Engineer: The target is a YtkA-like domain-containing protein from Pseudobdellovibrionaceae, possibly a single domain of it. The site spans a short helix, strands and nearby loops, and the binder is a nanobody.

Target sequence: MKNLIFALVFCFSISSLAHEGHHDAPGMVQAPKGGVIKSLEESHIEVVAKGNEVKVYLYSKDLKPADASRFKIKLSAELPRAKKKEALEFKANGNVLESSFDAKGAHRYTLIVNISDSVSGHDDVLKFTVEPRK

Starting nanobody: QVQLQESGGGLVQPGGSLRLSCTASESNGKIDSMGWYRQISGKERELVARIDTEDGKTDYSDSVKGRFTITRDNTKNTVYLQMNSLKRGDTAVYYCNALLIGRLDAEAIWGQGTQVTVSS

Here is the predicted structure of the unmutated complex.
Amino acid sequence: MKNLIFALVFCFSISSLAHEGHHDAPGMVQAPKGGVIKSLEESHIEVVAKGNEVKVYLYSKDLKPADASRFKIKLSAELPRAKKKEALEFKANGNVLESSFDAKGAHRYTLIVNISDSVSGHDDVLKFTVEPRK
Amino acid sequence: QVQLQESGGGLVQPGGSLRLSCTASESNGKIDSMGWYRQISGKERELVARIDTEDGKTDYSDSVKGRFTITRDNTKNTVYLQMNSLKRGDTAVYYCNALLIGRLDAEAIWGQGTQVTVSS
């Protein structure tokens, strides 16, 4: 009884840890690939990382795929103790940027996405905490 | 510096055809793909068609499939958009686009746009 009630309340509540990412509004944008998603004015950026593999998914405001040709993008990564961030090479494949980063055994690192969106006209810097061993 | 030169826009009756062209001014091998976006008045710019420069794979928006065809002239760094069976809803500014992928960045390059008007 309590577990079922808590599950239902969890589905409709914004107080859950699953819902309390740094989102601006209730009913937060769900990440289509199960990664960490952050919203910009006219787009959403989702990061999915596993091991050394890093994928950055690009979406329009309505969460449809947005082709990489819409943006100007640079990726970099910064280890917790590093004094400098490392620029990352990547390849675009439709709405996906494919890259890699060897964290050298670190538990986590910061992925930094510098992005200009031709639709909004805005430049943004997004920072994602990545835990490569999860 | 890559620049895009577009041509081929204009006024056409419903059911008519137009062919757009776009030539990239540089050919030094950094262009990943080329294509066309359009902006219908009051809407955000949307992808119409894209062609990959390496393998020639194409992608089309659902609203133009079967009516529009993108092709590439491998020798001239030029793409063409053949627009058949035009509808009033195809009225828009059409922008040529190139995706440049350098070692550490991706960059969208845009043409200045050409008006396509479908009106009876």
């Amino acid at each position: 009884m309590k577990n079922l009630i808590f599950a239902l309340v969890f589905c409709f509540s914004i107080s859950s840890l699953a819902h309390e990412g740094h989102h601006d509004a209730p009913g937060m944008v769900q990440a289509p690939k199960g990664g960490v998603i952050k919203s910009l004015e006219e787009s959403h950026i989702e990061v999915v990382a596993k091991g050394n593999e890093v994928k950055v998914y690009l979406y329009s405001k309505d969460l449809k795929p947005a082709d990489a040709s819409r943006f100007k993008i640079k990726l970099s990564a910064e280890l917790p103790r590093a004094k400098k961030k490392e620029a990352l090479e990547f390849k675009a494949n439709g709405n996906v940027l494919e890259s890699s980063f060897d964290a050298k055994g670190a538990h986590r690192y910061t992925l930094i996405v510098n992005i200009s969106d031709s639709v909004s006209g805005h430049d943004d810097v997004l920072k994602f905490t990545v835990e490569p061993r999860k | 510096q890559v620049q895009l030169q577009e041509s081929g826009g204009g006024l056409v009756q419903p059911g008519g055809s137009l062919r757009l062209s776009c030539t990239a001014s540089e050919s030094n091998g950094k262009i990943d793909s080329m294509g066309w976006y359009r902006q219908i008045s009051g809407k955000e710019r949307e992808l119409v068609a894209r062609i990959d420069t390496e393998d020639g794979k194409t992608d089309y928006s659902d609203s133009v499939k079967g009516r529009f065809t993108i092709t590439r002239d491998n020798t001239k760094n030029t793409v063409y958009l053949q627009m058949n069976s035009l509808k009033r809803g195809d009225t828009a500014v059409y922008y040529c686009n190139a995706l440049l992928i350098g070692r550490l960045d991706a960059e969208a390059i845009w043409g200045q746009g050409t008006q396509v008007t479908v009106s009876s």

How do they meet?

Analyst: Every structure and binding effect here is a computer prediction, not a measurement. Numbering is sequential along each chain, with no antibody scheme. The binder's CDR3 loop lies along a target strand, where Ala106 and Ala108 make backbone hydrogen bonds to target Ile73 and Phe71. Binder framework residues Tyr37 and Trp110 hydrogen-bond to target Ser69 and Ser118. This design is the initial baseline, and all mutations are in the binder.

Engineer: What's the likely effect of p.Leu99Asn + p.Leu104Thr?

Analyst: Likely a large loss in binding. In the baseline, Leu99 packs against target Ala68 and Ser69 in the helix, and Leu104 against target Ala87 and Glu89. The variant has no reliable placement on the target. Swapping both leucines for polar residues may sacrifice buried nonpolar surface, but their effects can't be separated.

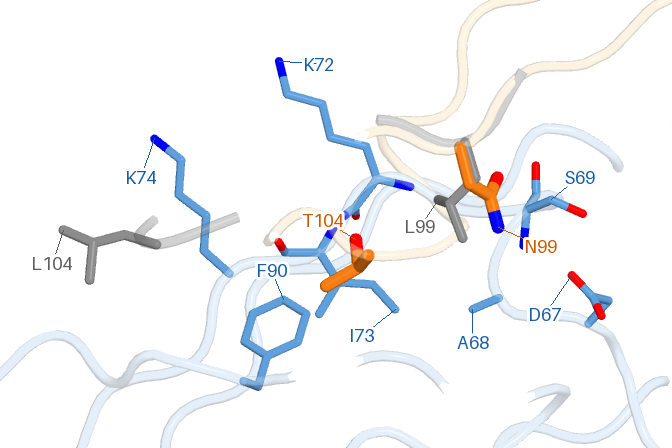
Mutations p.Leu99Asn + p.Leu104Thr overlaid on the baseline pose near target Ala68, Ser69 and Lys74, with old side chains gray, new ones orange and target residues blue. Throughout, dashed lines are the polar contacts of just the one model drawn; the text counts only contacts that most of the models share.

Engineer: What's your verdict on p.Asn97Gln + p.Ile101Leu: a help, a hindrance or neither?

Analyst: A major hindrance, as predicted. Asn97 hydrogen-bonds to the backbone of target Ser69, and Ile101 rests on target Ala92. Both mutations are conservative, yet no convincing complex forms. Glutamine's extra length could misplace the amide, though the leucine may contribute too.

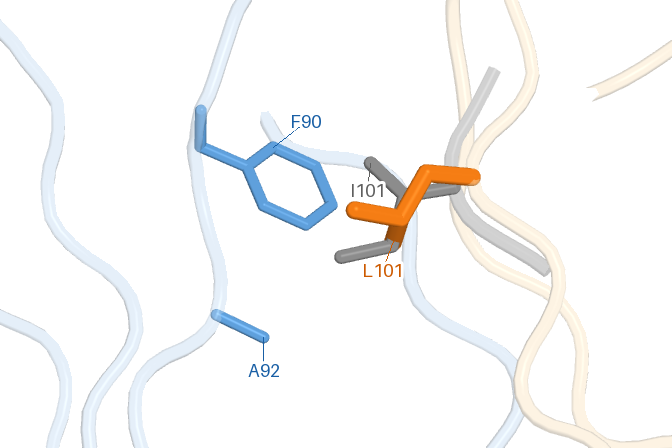
Mutation p.Ile101Leu overlaid on the baseline pose, beside target Phe90 and Ala92.

Engineer: Would p.Asp32Ser + p.Ile101Phe bind less well than the baseline?

Analyst: Yes, far less well in the prediction, with no dependable pose. Asp32, in CDR1, only grazes target Ala92, the residue Ile101 leans on. A phenyl ring may crowd that spot, or the lost charge may matter; the contacts don't settle it.

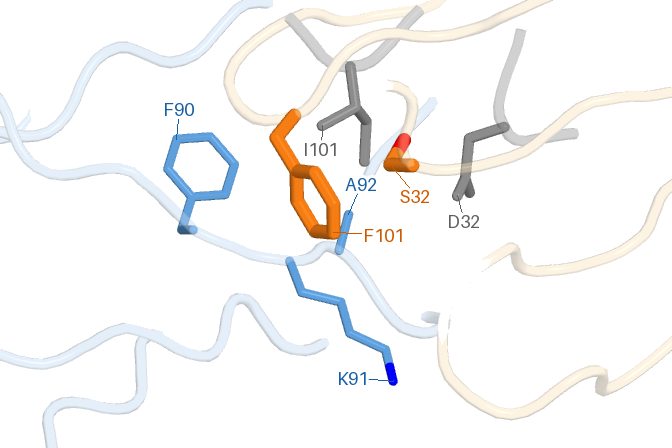
Mutations p.Asp32Ser + p.Ile101Phe with target Phe90, Lys91 and Ala92.

Engineer: Is p.Arg50Lys + p.Leu104Trp expected to enhance or reduce affinity?

Analyst: Expected to enhance it greatly, so this becomes the baseline. Lys50, in CDR2, keeps the arginine's salt bridge to target Asp67. Trp104 retains the contacts with target Ala87 and Glu89 and adds Leu88. Elsewhere, binder Tyr37 now packs against target Ser69 and Arg70, and binder Leu47 against Asp67, while binder Asp105 slips off target Lys74. A broad ring covering more of that target loop is a plausible benefit, but the lysine may share the credit.

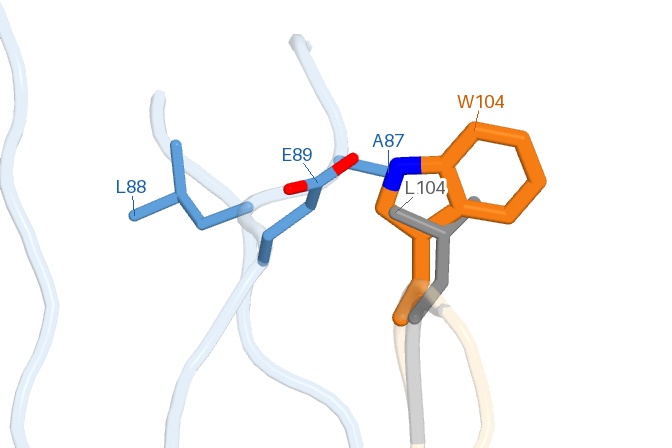
Mutation p.Leu104Trp with target Ala87, Leu88 and Glu89.

Engineer: Is p.Lys50Arg + p.Leu99Gly a good idea or a bad idea for binding?

Analyst: A bad idea; predicted binding drops sharply and the pose becomes uncertain. Arginine has already paired with target Asp67 in the starting design, so I suspect the glycine more. It removes the side chain lying on target Ala68 and Ser69 and could loosen CDR3.

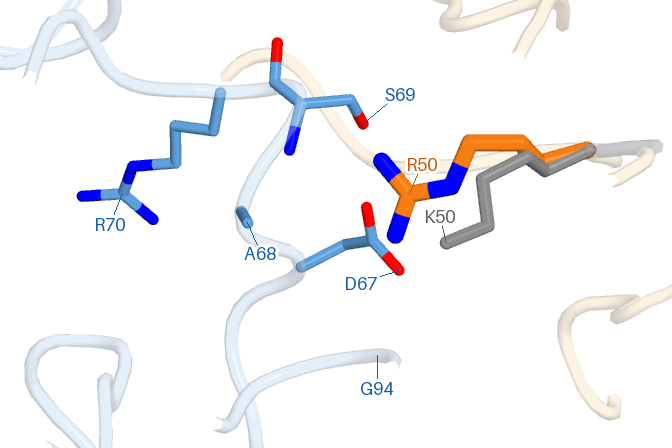
Mutation p.Lys50Arg overlaid on the baseline pose, near target Asp67, Ser69 and Arg70.

Engineer: Does p.Arg103Ser + p.Ala106Val bring about stronger binding than the baseline?

Analyst: No, modelled binding weakens greatly, and no trustworthy pose remains. Serine cannot replace Arg103's salt bridge to target Glu89. Ala106 sits against target Phe90 while its backbone pairs with Ile73, so a branched valine might push the strands apart. Either could account for the loss.

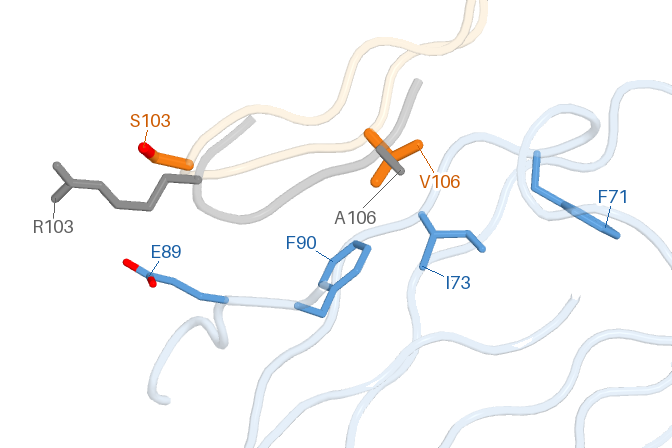
Mutations p.Arg103Ser + p.Ala106Val overlaid on the baseline pose, with target Ile73, Glu89 and Phe90.

Engineer: What's the likely effect of p.Lys50Arg + p.Ala106Ile?

Analyst: Likely a large loss, again without a reliable complex. Position 50 keeps a positive charge for target Asp67, while position 106 gains still more bulk beside target Phe90. Together with the valine variant, this suggests little room there, although neither tests position 106 alone.

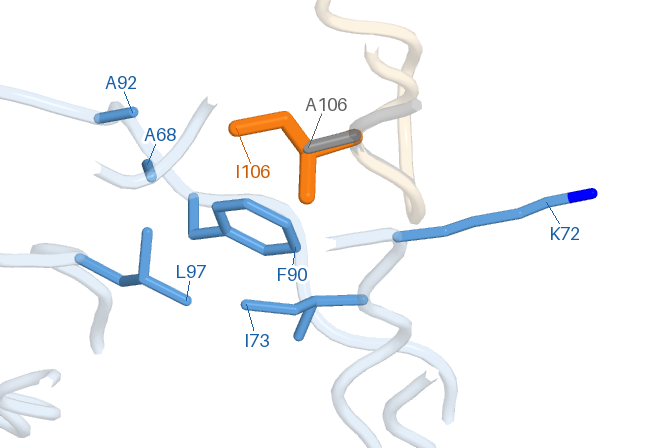
Mutation p.Ala106Ile among target Ile73, Phe90, Ala92 and Leu97.

Engineer: And your verdict on p.Trp104Tyr + p.Asp105Ser?

Analyst: A predicted help, and the baseline now carries both. Tyr104 covers target Ala87, Leu88 and Glu89 as tryptophan does, so the smaller ring appears sufficient. Asp105 only brushes target Ile73, Lys74 and Phe90, whereas Ser105 packs against Lys74. Aspartate forms no salt bridge with that lysine, so a small neutral residue may settle there more easily. The gain belongs to the pair.

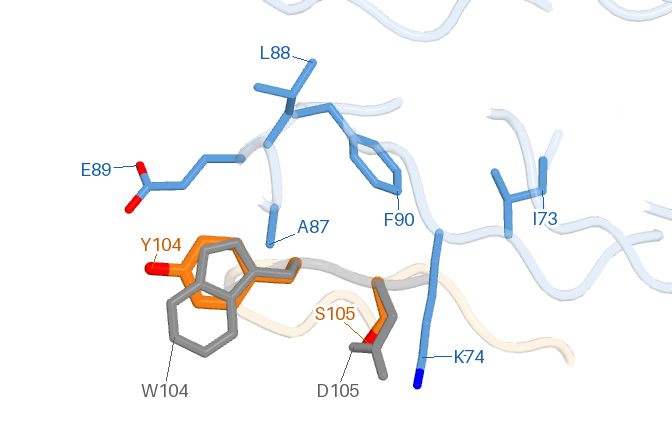
Mutations p.Trp104Tyr + p.Asp105Ser with target Lys74, Ala87, Leu88 and Glu89.

Engineer: Would p.Arg103Lys bind less well than the baseline?

Analyst: No, it is predicted to bind about as well. Lysine preserves the packing and salt bridge with target Glu89, suggesting that either long, positive side chain serves. Target Arg70 gains a salt bridge from binder Glu44 and packing from binder Ala108, without a net benefit. The baseline keeps Arg103.

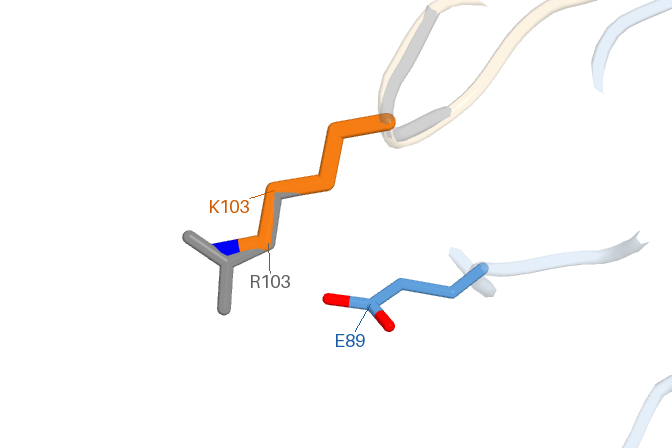
Mutation p.Arg103Lys beside target Glu89.

Engineer: Is p.Lys50Glu + p.Arg103Pro expected to enhance or reduce affinity?

Analyst: Expected to reduce it greatly, and the nanobody docks differently. The baseline's salt bridges to target Asp67 and Glu89 are gone. Instead, Glu50 pairs with target Lys74 and Pro103 lies on target Ser69. In the original pose, glutamate would face a like charge and proline would constrain the loop, which may explain the move.

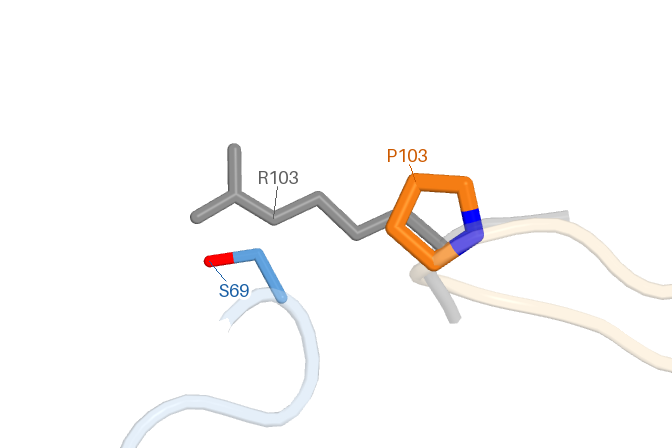
Mutation p.Arg103Pro near target Ser69, with the earlier binder overlaid on the variant's pose.

Engineer: Good idea or bad idea: p.Asn97Asp + p.Leu99Met?

Analyst: A bad idea; computed binding falls steeply, leaving no credible pose. Aspartate lacks the amide NH₂ that Asn97 can offer the backbone of target Ser69. Methionine stays nonpolar but is more flexible than leucine and might sit less firmly on target Ala68 and Ser69. Neither is isolated as the cause.

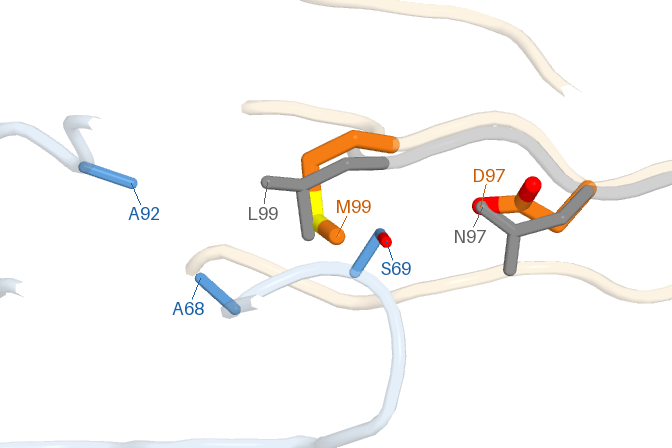
Mutations p.Asn97Asp + p.Leu99Met overlaid on the baseline pose, with target Ala68, Ser69 and Ala92.

Engineer: Does p.Lys50Asn + p.Leu99Lys bring about stronger binding?

Analyst: No, predicted binding is much weaker, and the placement is unresolved. Asparagine gives up the charge that pairs with target Asp67. Lysine brings a charge to where leucine covers target Ala68 and Ser69, and burying it would probably be costly.

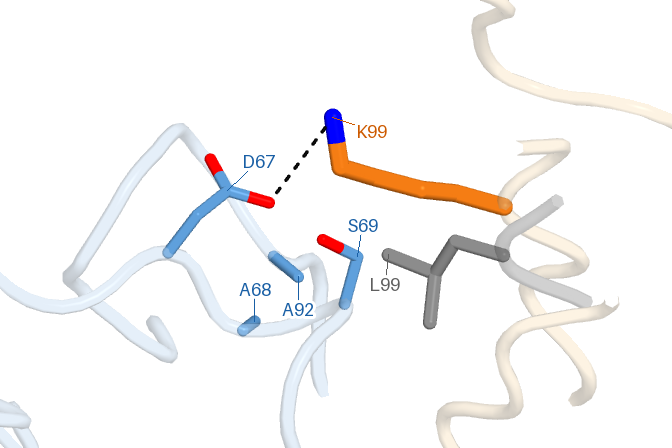
Mutation p.Leu99Lys near target Asp67, Ala68, Ser69 and Ala92.

Engineer: What's the likely effect of p.Ile101Pro + p.Arg103Lys?

Analyst: Likely a loss in binding. Ile101 only skims target Phe90 and Ala92 in this baseline, and proline makes no lasting contact. Lys103 still lies against target Glu89 but loses the salt bridge. Since that lysine is neutral on its own, the proline is the likelier cause, perhaps by reshaping the loop.

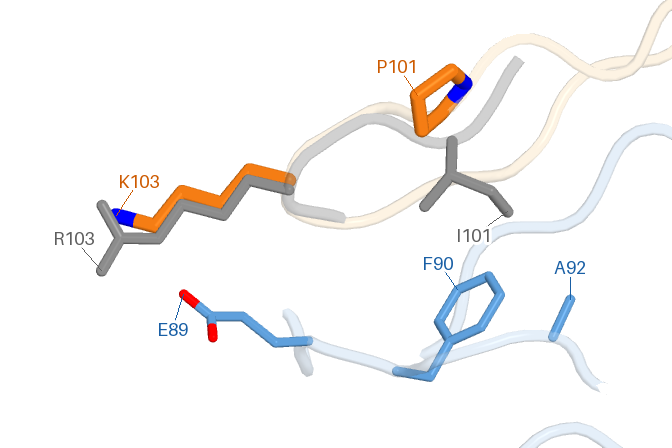
Mutations p.Ile101Pro + p.Arg103Lys with target Glu89, Phe90 and Ala92.

Engineer: Is p.Asp32Thr + p.Leu99Phe a help, a hindrance or neither?

Analyst: Neither, really, as modelled, so the baseline stands. Phe99 keeps leucine's contacts with target Ala68 and Ser69 and extends to Ala92, while Thr32 loses aspartate's faint touch on Ala92. Position 99 seems to accept a bulky nonpolar ring, although opposing effects could be cancelling.

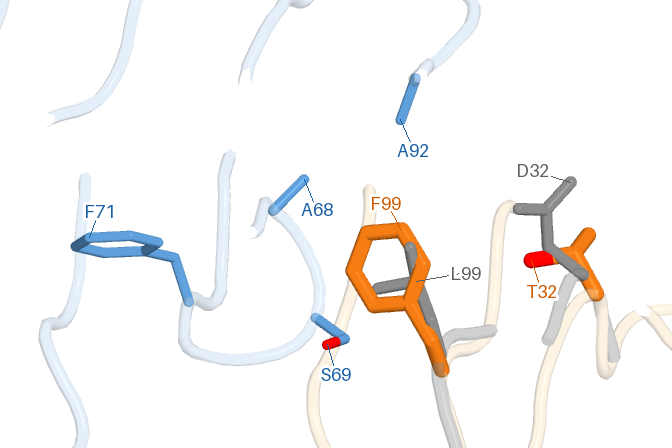
Mutations p.Asp32Thr + p.Leu99Phe with target Ala68, Ser69, Phe71 and Ala92.

Engineer: Would p.Ile101Gln bind less well than the baseline?

Analyst: No, it is predicted to bind better and becomes the baseline. Where isoleucine hardly reaches the target, glutamine hydrogen-bonds to the backbone of target Phe90 and Ala92 and packs against Lys91. Binder Asp32 also gains a salt bridge to Lys91, and binder Arg103 a backbone hydrogen bond with Phe90. This mutation comes alone, so it earns the credit. The target strand apparently offers backbone groups that an amide can satisfy and a hydrocarbon cannot.

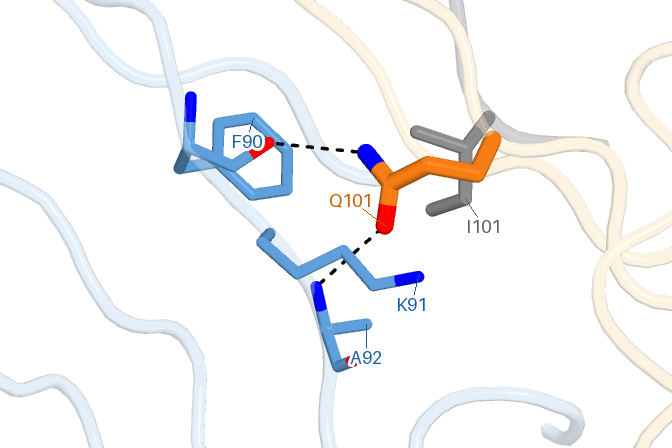
Mutation p.Ile101Gln with target Phe90, Lys91 and Ala92.

Engineer: Is p.Gly102Ile + p.Ser105Tyr expected to enhance or reduce affinity?

Analyst: Expected to reduce it, so neither is kept. Gly102 lightly touches target Phe90, whereas isoleucine has no stable contact. Tyr105 packs against target Lys74 just as serine does. The added bulk finds no new partner, and losing glycine's flexibility may strain the loop, though the contacts don't show that.

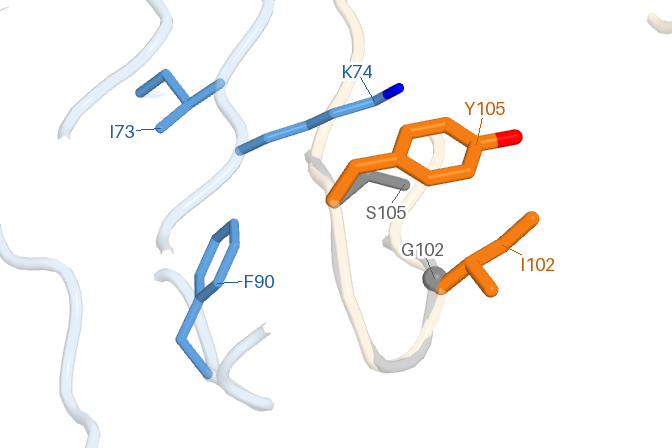
Mutations p.Gly102Ile + p.Ser105Tyr with target Ile73, Lys74 and Phe90.

Engineer: Which design comes out best overall?

Analyst: The one carrying p.Arg50Lys + p.Ile101Gln + p.Leu104Tyr + p.Asp105Ser. It is predicted to bind far better than the starting nanobody, with a confidently modelled interface.

Final sequence: QVQLQESGGGLVQPGGSLRLSCTASESNGKIDSMGWYRQISGKERELVAKIDTEDGKTDYSDSVKGRFTITRDNTKNTVYLQMNSLKRGDTAVYYCNALLQGRYSAEAIWGQGTQVTVSS

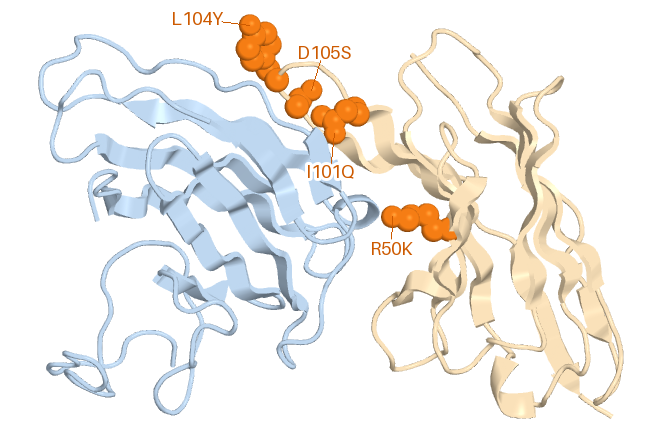
The whole final complex, with the target pale blue, the binder pale orange and side chains that differ from the start as orange spheres.

Engineer: What does this target want from a binder?

Analyst: The predictions favor a CDR3 that pairs its backbone with target Phe71 and Ile73, with a small alanine at binder position 106 against target Phe90. They favor positive side chains at binder positions 50 and 103, facing target Asp67 and Glu89. At the target helix, they favor Asn97 for the Ser69 backbone and leucine, or possibly phenylalanine, at position 99. Binder Tyr37 and Trp110 add framework hydrogen bonds to target Ser69 and Ser118.

The clearest single gain is glutamine at binder position 101, bonding to the backbone of target Phe90 and Ala92, with binder Asp32 pairing with Lys91 alongside. An aromatic ring at 104, over target Ala87 to Glu89, and serine at 105, against target Lys74, also appear in favored variants.

The predictions discourage removing or reversing those positive charges, replacing Asn97, putting glycine or a polar residue at 99, placing proline at 101 or 103, and adding bulk at 102, 105 or 106. These warnings come from paired mutations, so each is tentative for any single position.